Side-chain swaps in a nanobody against an endonuclease-like domain

The target is a PD-(D/E)XK endonuclease-like domain-containing protein.

Target sequence: MNLDALRNRDWRKRGRVFEHRDPPLEFEELECDDSGEYRQYTIPDGSRLYSMTSMLGMTSDHTWLDEWRERLGAEAADAETSRCAERGEGVHFSCEHYLNNEPMEKVLEASGNYQWLFKQLKGVLDKRVGVVWVQEIPLYSKSMRVAGRVDLIATWLNENGEWELCVIDFKTSNHVKQKCNIQDYQAQLCGYAKCFYDMFGIKINRLVNIIATEARLEPTIIEFTTRESVPILAQRVKAFHKLLEERA

Starting nanobody, numbered sequentially along the chain: EVQLVESGGGLVQPGGSLTLSCAASGFTVSDSVMAWYRQAPGKKRELVAWISENGKTLHMDSVKGRFTISRDNAKNSVYLQMNSLRAEDTAVYYCAKLDLGIRMSSPKGEYYWGQGTLVTVSS

Predicted starting complex, target first:
């Protein structure tokens, strides 16, 4: 048996075991209502809050998307939109299962035809994630009037070989992304950090997008500080609150 | 040098009350997550309650409504008010500073512990 071949062989069979915080953080699940135009959550005091992604959608410039749909035609644009949604959901579930130490068969099944994108994320998770604090928990902020479900909060190995508590979000994309082009992702990450602070009083200093891209075999890792991201989030929250006042 | 000194433990009857104190030196308590842990004989050390930098508190379900963590920044101290004590609350109680800040050397963070104070609830 060739030991080098085993080391490089089939990444699909080798899984890391992730340590989870003990004791786990306690949280209350939120009732989610998808029946309307925008997703809403009911928080413990009975208030209903829009989702983080709904806030970002309401405050985004959709001109590029409209032009793209016109270029492709509605049928082709809908097909590509559906493909990207299936890709994102599958890869996201693979990451969730993997971080929860589930069998690799279940992990790989979730991503289906997109296992090679999950491979990009797996490589980063194996190297950079330390202790998993929470996965897929609801977070909310009454002051921002948003709620959402964070992908991952874990300790993260930075470029200096040091660990930091981090909000981590998984994305897939057709193309390589650059830091200047992902302000919506940045706002989402910062929004979860602010929600986490409001709920638990624990500061998170690092925000990370891990992006599996169809354009390359290597993932894109884009990191932000919470400090640099607060103004971006604040601008979006302000626009969101103005829209809410107009709807009232 | 980080130092944590617990006091206030002792023997108490079921239903009674105690206040534990933790005097901190070498750092400012409002800059860290501060916590109370407890360890009963033969058991793992478990979280009881914590108080975050901004004063937000978290209490484990087993003590919710009976125990209250608090902080006095002027005295650089942390407290655990324990009411309605039960036999199962018998343990050594530890004050802890948890440094989950920037540039940790361990993926679990850094724990600083006091010496512990024994609480015995007689049955």
């Amino acid at each position: 048996m060739n030991l080098d071949a085993l080391r490089n062989r089939d990444w699909r069979k080798r899984g890391r075991v992730f340590e989870h915080r003990d004791p786990p953080l306690e949280f209350e699940e939120l009732e989610c209502d998808d029946s309307g135009e925008y997703r809403q959550y009911t928080i413990p005091d009975g208030s209903r809050l829009y989702s983080m992604t709904s806030m970002l959608g309401m405050t985004s410039d959709h001109t590029w998307l409209d032009e793209w749909r016109e270029r492709l035609g509605a049928e082709a644009a809908d097909a590509e939109t559906s493909r990207c949604a299936e890709r994102g959901e599958g890869v996201h579930f693979s990451c969730e299962h993997y971080l929860n130490n589930e069998p690799m068969e279940k992990v790989l099944e979730a991503s289906g035809n997109y296992q090679w994108l999950f491979k990009q994320l797996k490589g980063v998770l194996d190297k950079r994630v330390g202790v998993v604090w929470v996965q897929e928990i609801p977070l909310y902020s009454k002051s921002m009037r948003v709620a959402g479900r964070v992908d991952l909060i874990a300790t993260w190995l930075n470029e200096n070989g040091e660990w930091e508590l981090c909000v981590i979000d998984f994305k897939t994309s057709n193309h390589v992304k650059q830091k200047c082009n992902i302000q919506d992702y940045q706002a989402q990450l910062c929004g979860y950090a602010k929600c986490f602070y409001d709920m638990f009083g624990i500061k998170i200093n690092r925000l990370v997008n891990i992006i599996a891209t169809e354009a390359r075999l290597e993932p894109t890792i884009i990191e932000f500080t919470t400090r640099e991201s607060v103004p971006i989030l604040a601008q979006r929250v302000k626009a969101f609150h103005k829209l809410l006042e107009e709807r009232a | 040098e980080v130092q944590l000194v617990e006091s206030g433990g002792g023997l108490v009857q079921p239903g009674g009350s105690l206040t534990l104190s933790c005097a901190a030196s070498g750092f400012t308590v409002s800059d860290s997550v501060m916590a109370w842990y407890r360890q009963a004989p033969g058991k793992k050390r478990e979280l009881v309650a914590w108080i975050s930098e901004n004063g937000k508190t978290l209490h484990m379900d087993s003590v919710k409504g009976r125990f209250t963590i608090s902080r006095d920044n002027a005295k650089n101290s942390v407290y655990l008010q324990m009411n309605s004590l039960r036999a199962e609350d018998t343990a050594v109680y530890y004050c802890a500073k948890l440094d989950l800040g920037i540039r940790m050397s361990s993926p679990k963070g850094e724990y600083y512990w006091g010496q512990g104070t024994l609480v015995t609830v007689s049955s």

All structures and binding outcomes here are computed predictions, not measurements.

Problem. The binder's CDR3 residue Pro107 rests against target Gly130 and Trp163, and its backbone hydrogen-bonds to target Thr155. What does Pro107Met do?

Solution. It is expected to reduce affinity, so the starting design remains the baseline. The candidate cannot be placed reliably, leaving its contacts unknown. Proline's ring may help shape the loop.

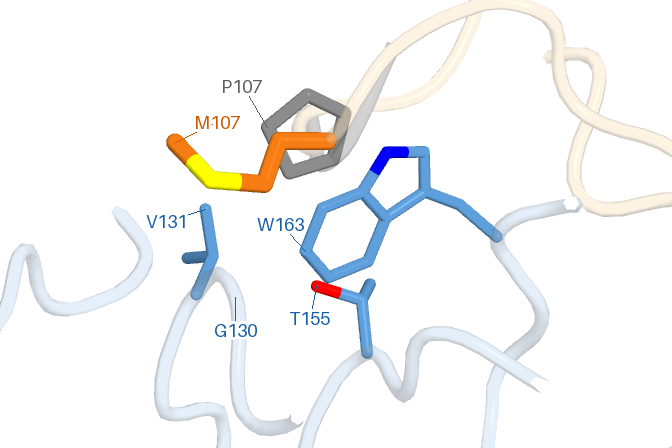
Pro107Met, with the old side chain gray, the new one orange, and target Gly130, Val131, Thr155 and Trp163 blue. In every panel, a dashed line is a polar contact in that particular model; some don't hold up in repeat predictions, and the text doesn't count them.

Problem. How does Pro107Trp fare, with a large aromatic side chain replacing the proline beside target Trp163?

Solution. Reduced affinity is expected, and the baseline stands. Again the pose is uncertain; tryptophan may be too bulky here.

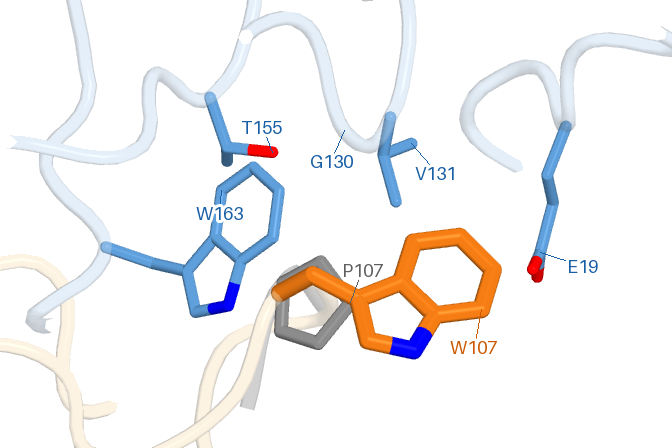
Pro107Trp near target Glu19, Gly130, Thr155 and Trp163.

Problem. Ile102 in CDR3 touches target Glu164 and Asn205. What follows from Ile102Pro?

Solution. The swap is expected to enhance affinity and enters the baseline. Proline keeps only the Glu164 contact, so contacts do not explain the gain. Its ring may hold the loop in a suitable shape.

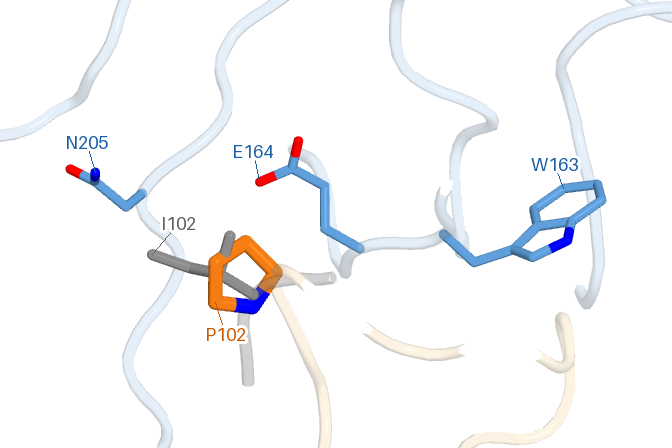
Ile102Pro beside target Trp163, Glu164 and Asn205.

Problem. Leu100 in CDR3 lies against target Trp133 and shares a backbone hydrogen bond with target Leu165. What about its isomer, in Leu100Ile?

Solution. This is expected to reduce affinity, so leucine stays. Isoleucine touches both residues but loses the hydrogen bond, perhaps because it branches closer to the backbone.

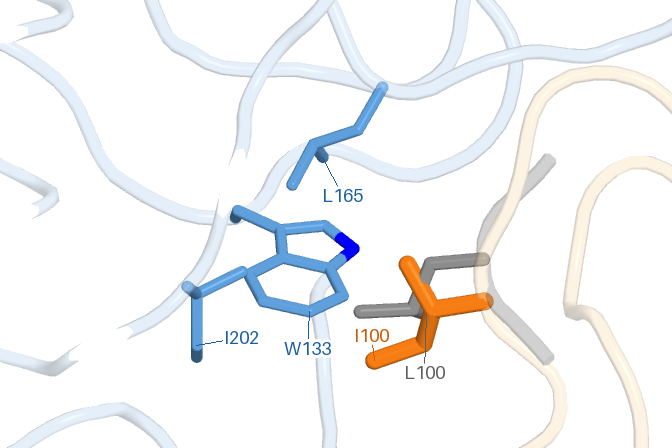
Leu100Ile with target Trp133, Leu165 and Ile202.

Problem. Pro107Leu puts a branched hydrocarbon in place of the proline touching target Gly130 and Trp163. How does it compare with the baseline?

Solution. It is expected to reduce affinity greatly and is dropped. No dependable pose emerges, but hydrophobicity alone seems a poor substitute for proline's shape.

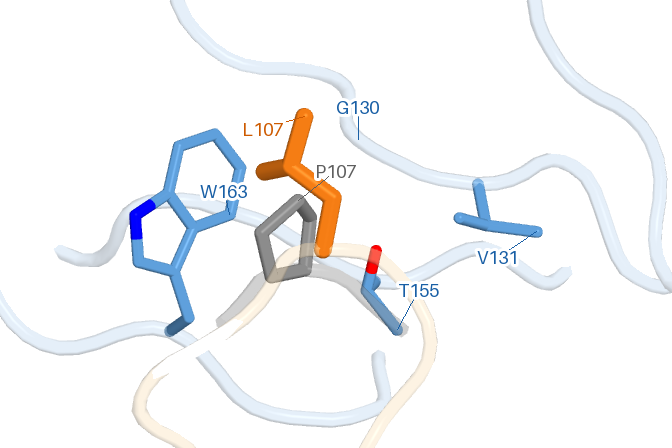
Pro107Leu near target Gly130, Val131, Thr155 and Trp163.

Problem. In CDR2, Glu53 leans on target Lys203. What happens when Glu53Gln removes its charge?

Solution. Greatly enhanced affinity is expected, and this candidate becomes the baseline. Glutamine keeps the Lys203 contact and adds a backbone hydrogen bond with target Gly201, while binder Met104 gains contact with target Thr155. A neutral, polar side chain may let the backbone settle more favorably.

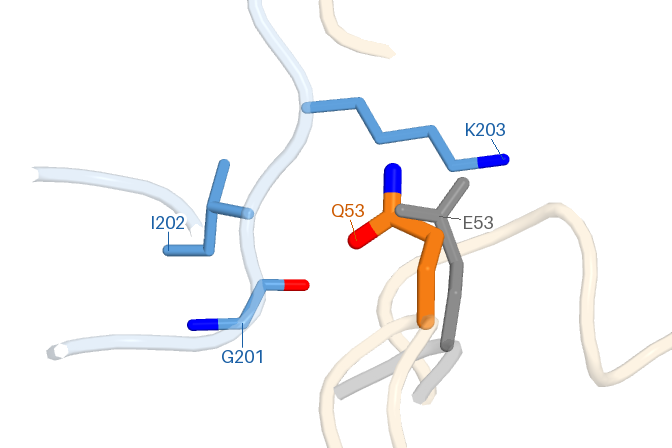
Glu53Gln beside target Gly201, Ile202 and Lys203.

Problem. Ser52 in CDR2 hydrogen-bonds to target Phe200's backbone and touches Gly201. Binder Gln53 contacts target Gly201 and Lys203, while Ser106 in CDR3 grazes target Trp163. What do Ser52Gly, Gln53Glu and Ser106Asp do together?

Solution. They are expected to reduce affinity, and the baseline holds. Glu53 keeps the backbone bond and forms a salt bridge with Lys203, while Gly52 and Asp106 only brush the target. Binder Trp50 gains a hydrogen bond to Phe200's backbone but leaves target Trp133, and binder Asn54 and Met104 lose some packing. Restoring glutamate plausibly contributes, though the swaps are not separated here.

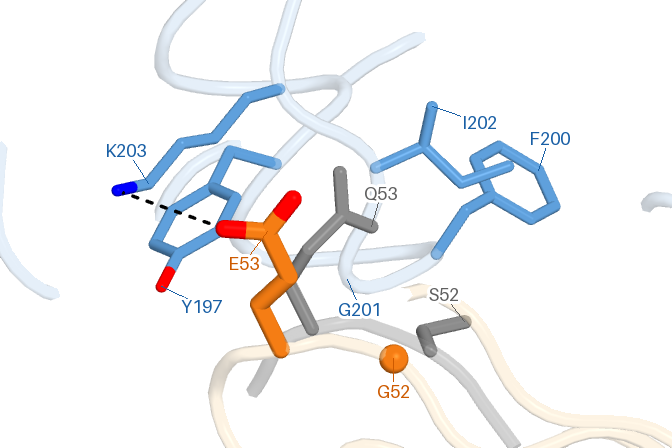
Gln53Glu and Ser52Gly with target Phe200, Gly201 and Lys203.

Problem. Asn54 in CDR2 touches target Tyr197 and Gly201 and hydrogen-bonds to Tyr197's backbone. What is the effect of Asn54Asp?

Solution. The swap is expected to reduce affinity sharply, so asparagine remains. Aspartate still touches and hydrogen-bonds to Tyr197, but no longer to its backbone, and binder Ser52 and Gln53 lose their hydrogen bonds. The site probably needs asparagine's amide donor, which aspartate lacks.

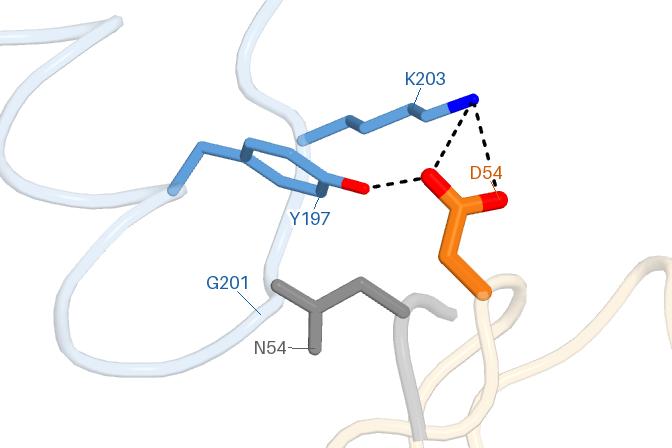
Asn54Asp near target Tyr197, Gly201 and Lys203.

Problem. Binder Gln53 touches target Lys203 and pairs its backbone with target Gly201. Where does Gln53Leu lead?

Solution. Much reduced affinity is expected, and glutamine stays. Leucine touches Lys203 without the backbone bond, and binder Leu100 and Pro102 also lose hydrogen bonds. Being uncharged seems insufficient here; polarity probably matters too.

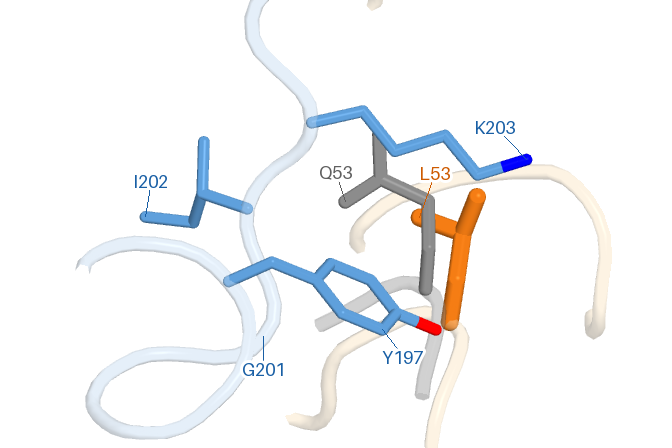
Gln53Leu with target Tyr197, Gly201, Ile202 and Lys203.

Problem. In this baseline, binder Pro102 touches target Glu164, and its backbone hydrogen-bonds to target Asn158. What does Pro102Val change?

Solution. It is expected to reduce affinity greatly and is set aside. Valine keeps the Glu164 contact, but the Asn158 bond disappears, as does binder Leu100's hold on target Leu165. Like isoleucine, valine lacks the ring that may organize this loop.

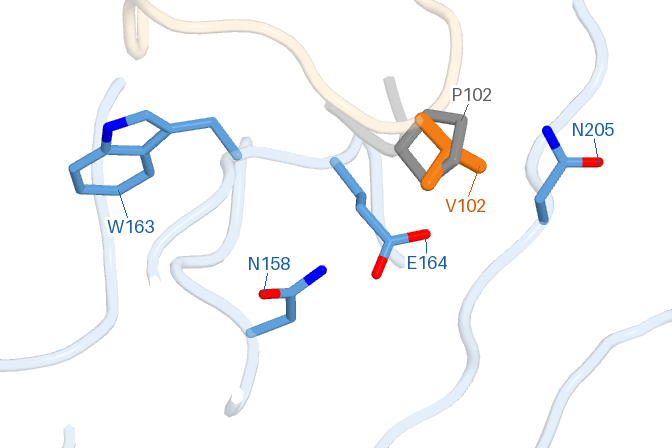
Pro102Val beside target Asn158, Trp163, Glu164 and Asn205.

Problem. Met104 in CDR3 nestles among target Thr155, Trp163 and Glu164, sharing a backbone hydrogen bond with Trp163. How does Met104Trp fare?

Solution. Sharply reduced affinity is expected, so methionine is retained. Tryptophan preserves all but the Glu164 contact, yet binder Leu100, Pro102 and Arg103 lose interactions. Its rigid bulk may displace the loop where flexible methionine adapts.

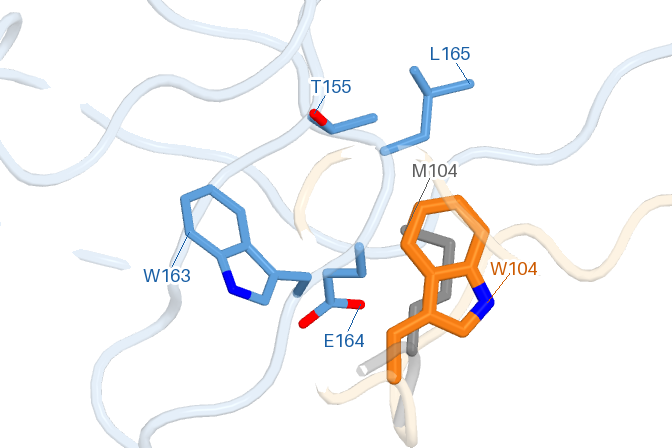
Met104Trp with target Thr155, Trp163, Glu164 and Leu165.

Problem. What if Pro107Phe replaces the proline lying against target Gly130 and Trp163?

Solution. This is expected to reduce affinity, leaving the baseline unchanged. Phenylalanine keeps proline's contacts and adds target Val131, but binder Pro102 loses its bond to target Asn158. Extra packing apparently cannot replace proline's backbone restraint.

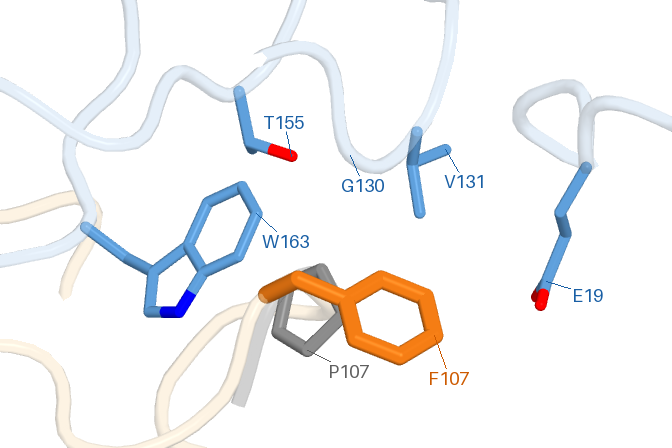
Pro107Phe near target Gly130, Val131, Thr155 and Trp163.

Problem. Binder Ser52 hydrogen-bonds to target Phe200, whereas Leu58 in CDR2 and Leu98 in CDR3 make no lasting target contact. What comes of combining Ser52Gly, Leu58Arg and Leu98Trp?

Solution. The combination is expected to enhance affinity, and all three swaps join the baseline. Arg58 hydrogen-bonds to target Met199's backbone and lies against Phe200. Trp98 takes over target Arg21 and Trp133 from binder Trp50, while Gly52 gives up serine's hydrogen bond. Binder Val33 also reaches target Ile202, and binder Gln53 bonds to target Lys203's backbone. The longer side chains may fill unused space, but no single swap can be credited.

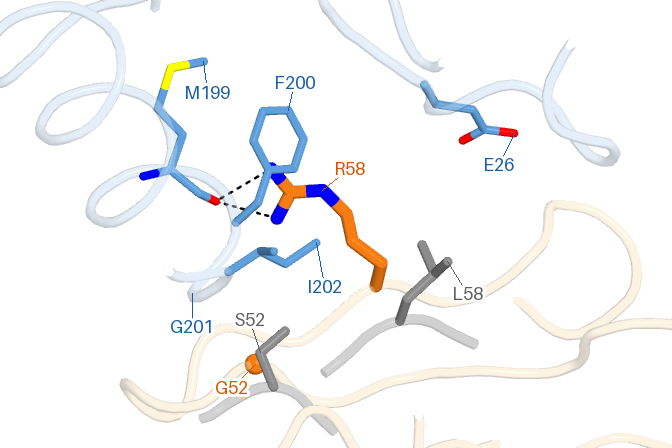
Ser52Gly and Leu58Arg with target Met199, Phe200 and Gly201.

Problem. Binder Pro102 contacts target Asn158 and Glu164, while binder Ser106 skims target Trp163 and Pro107 rests against it. What do Pro102Val, Ser106Asp and Pro107Leu do jointly?

Solution. They are expected to reduce affinity, and none is kept. Val102's backbone bonds to target Thr155 instead, Asp106 and Leu107 find no stable partner, and binder Arg103 loses its salt bridge with target Glu162. Removing both prolines may rearrange the loop.

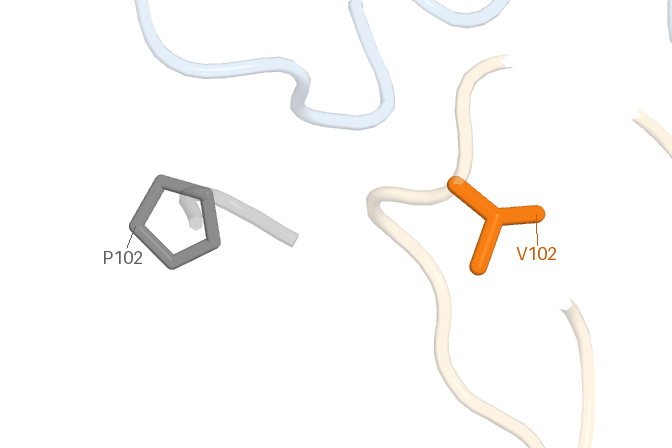
Pro102Val, with the old binder overlaid on the new pose.

Problem. Binder Leu100 sits against target Trp133 and Leu165, pairing backbones with the latter. What does Leu100Asp bring?

Solution. Greatly reduced affinity is expected, so leucine stays. Aspartate makes no persistent contact, and binder Pro102 loses its contacts too. A carboxylate probably suits this hydrophobic patch poorly, since burying a charge is costly.

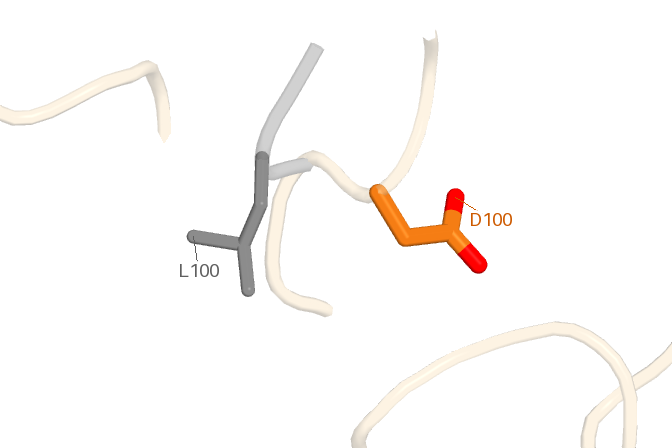
Leu100Asp, with the old binder superimposed on the new pose.

Problem. Binder Gly52 lightly brushes target Phe200 and Gly201. What happens when Gly52Gln gives it a side chain?

Solution. The swap is expected to reduce affinity severely, and glycine is kept. There is no trustworthy pose to inspect, but glutamine may be too large for a space that accepts glycine or serine.

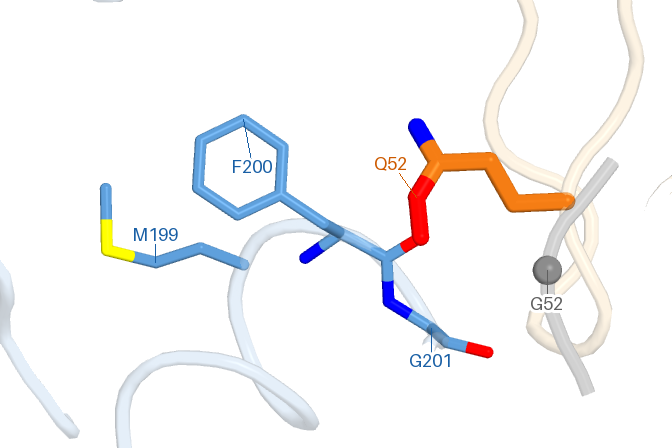
Gly52Gln near target Met199, Phe200 and Gly201.

The best design overall carries Ser52Gly, Glu53Gln, Leu58Arg, Leu98Trp and Ile102Pro. Together they are expected to enhance affinity greatly over the start, with a confidently predicted interface.

Final sequence: EVQLVESGGGLVQPGGSLTLSCAASGFTVSDSVMAWYRQAPGKKRELVAWIGQNGKTRHMDSVKGRFTISRDNAKNSVYLQMNSLRAEDTAVYYCAKWDLGPRMSSPKGEYYWGQGTLVTVSS

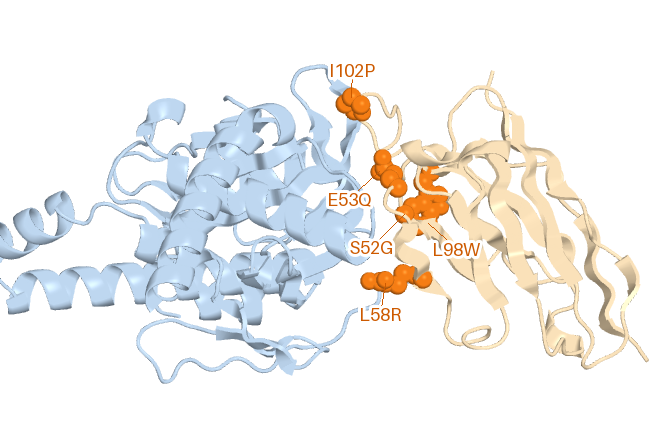
The whole final complex, with the target pale blue, the binder pale orange and side chains that differ from the start as orange spheres.

What does this target want from a binder? Along the target strands bearing Trp133 and Trp163, the predictions favor a CDR3 with prolines at 102 and 107, hydrophobic leucine at 100 and flexible methionine at 104. Binder Arg103 and Lys108 add salt bridges to target Glu162 and Glu19, though neither is varied.

Against target Tyr197 to Lys203, they favor a CDR2 that hydrogen-bonds to exposed backbone, with a small residue at 52 and neutral amides at 53 and 54. Binder Arg58 and Trp98 are favored as a set with Gly52. The predictions argue against replacing either proline, adding bulk at 52 or 104, placing leucine at 53 or isoleucine at 100, and putting negative charge at 53, 54 or 100.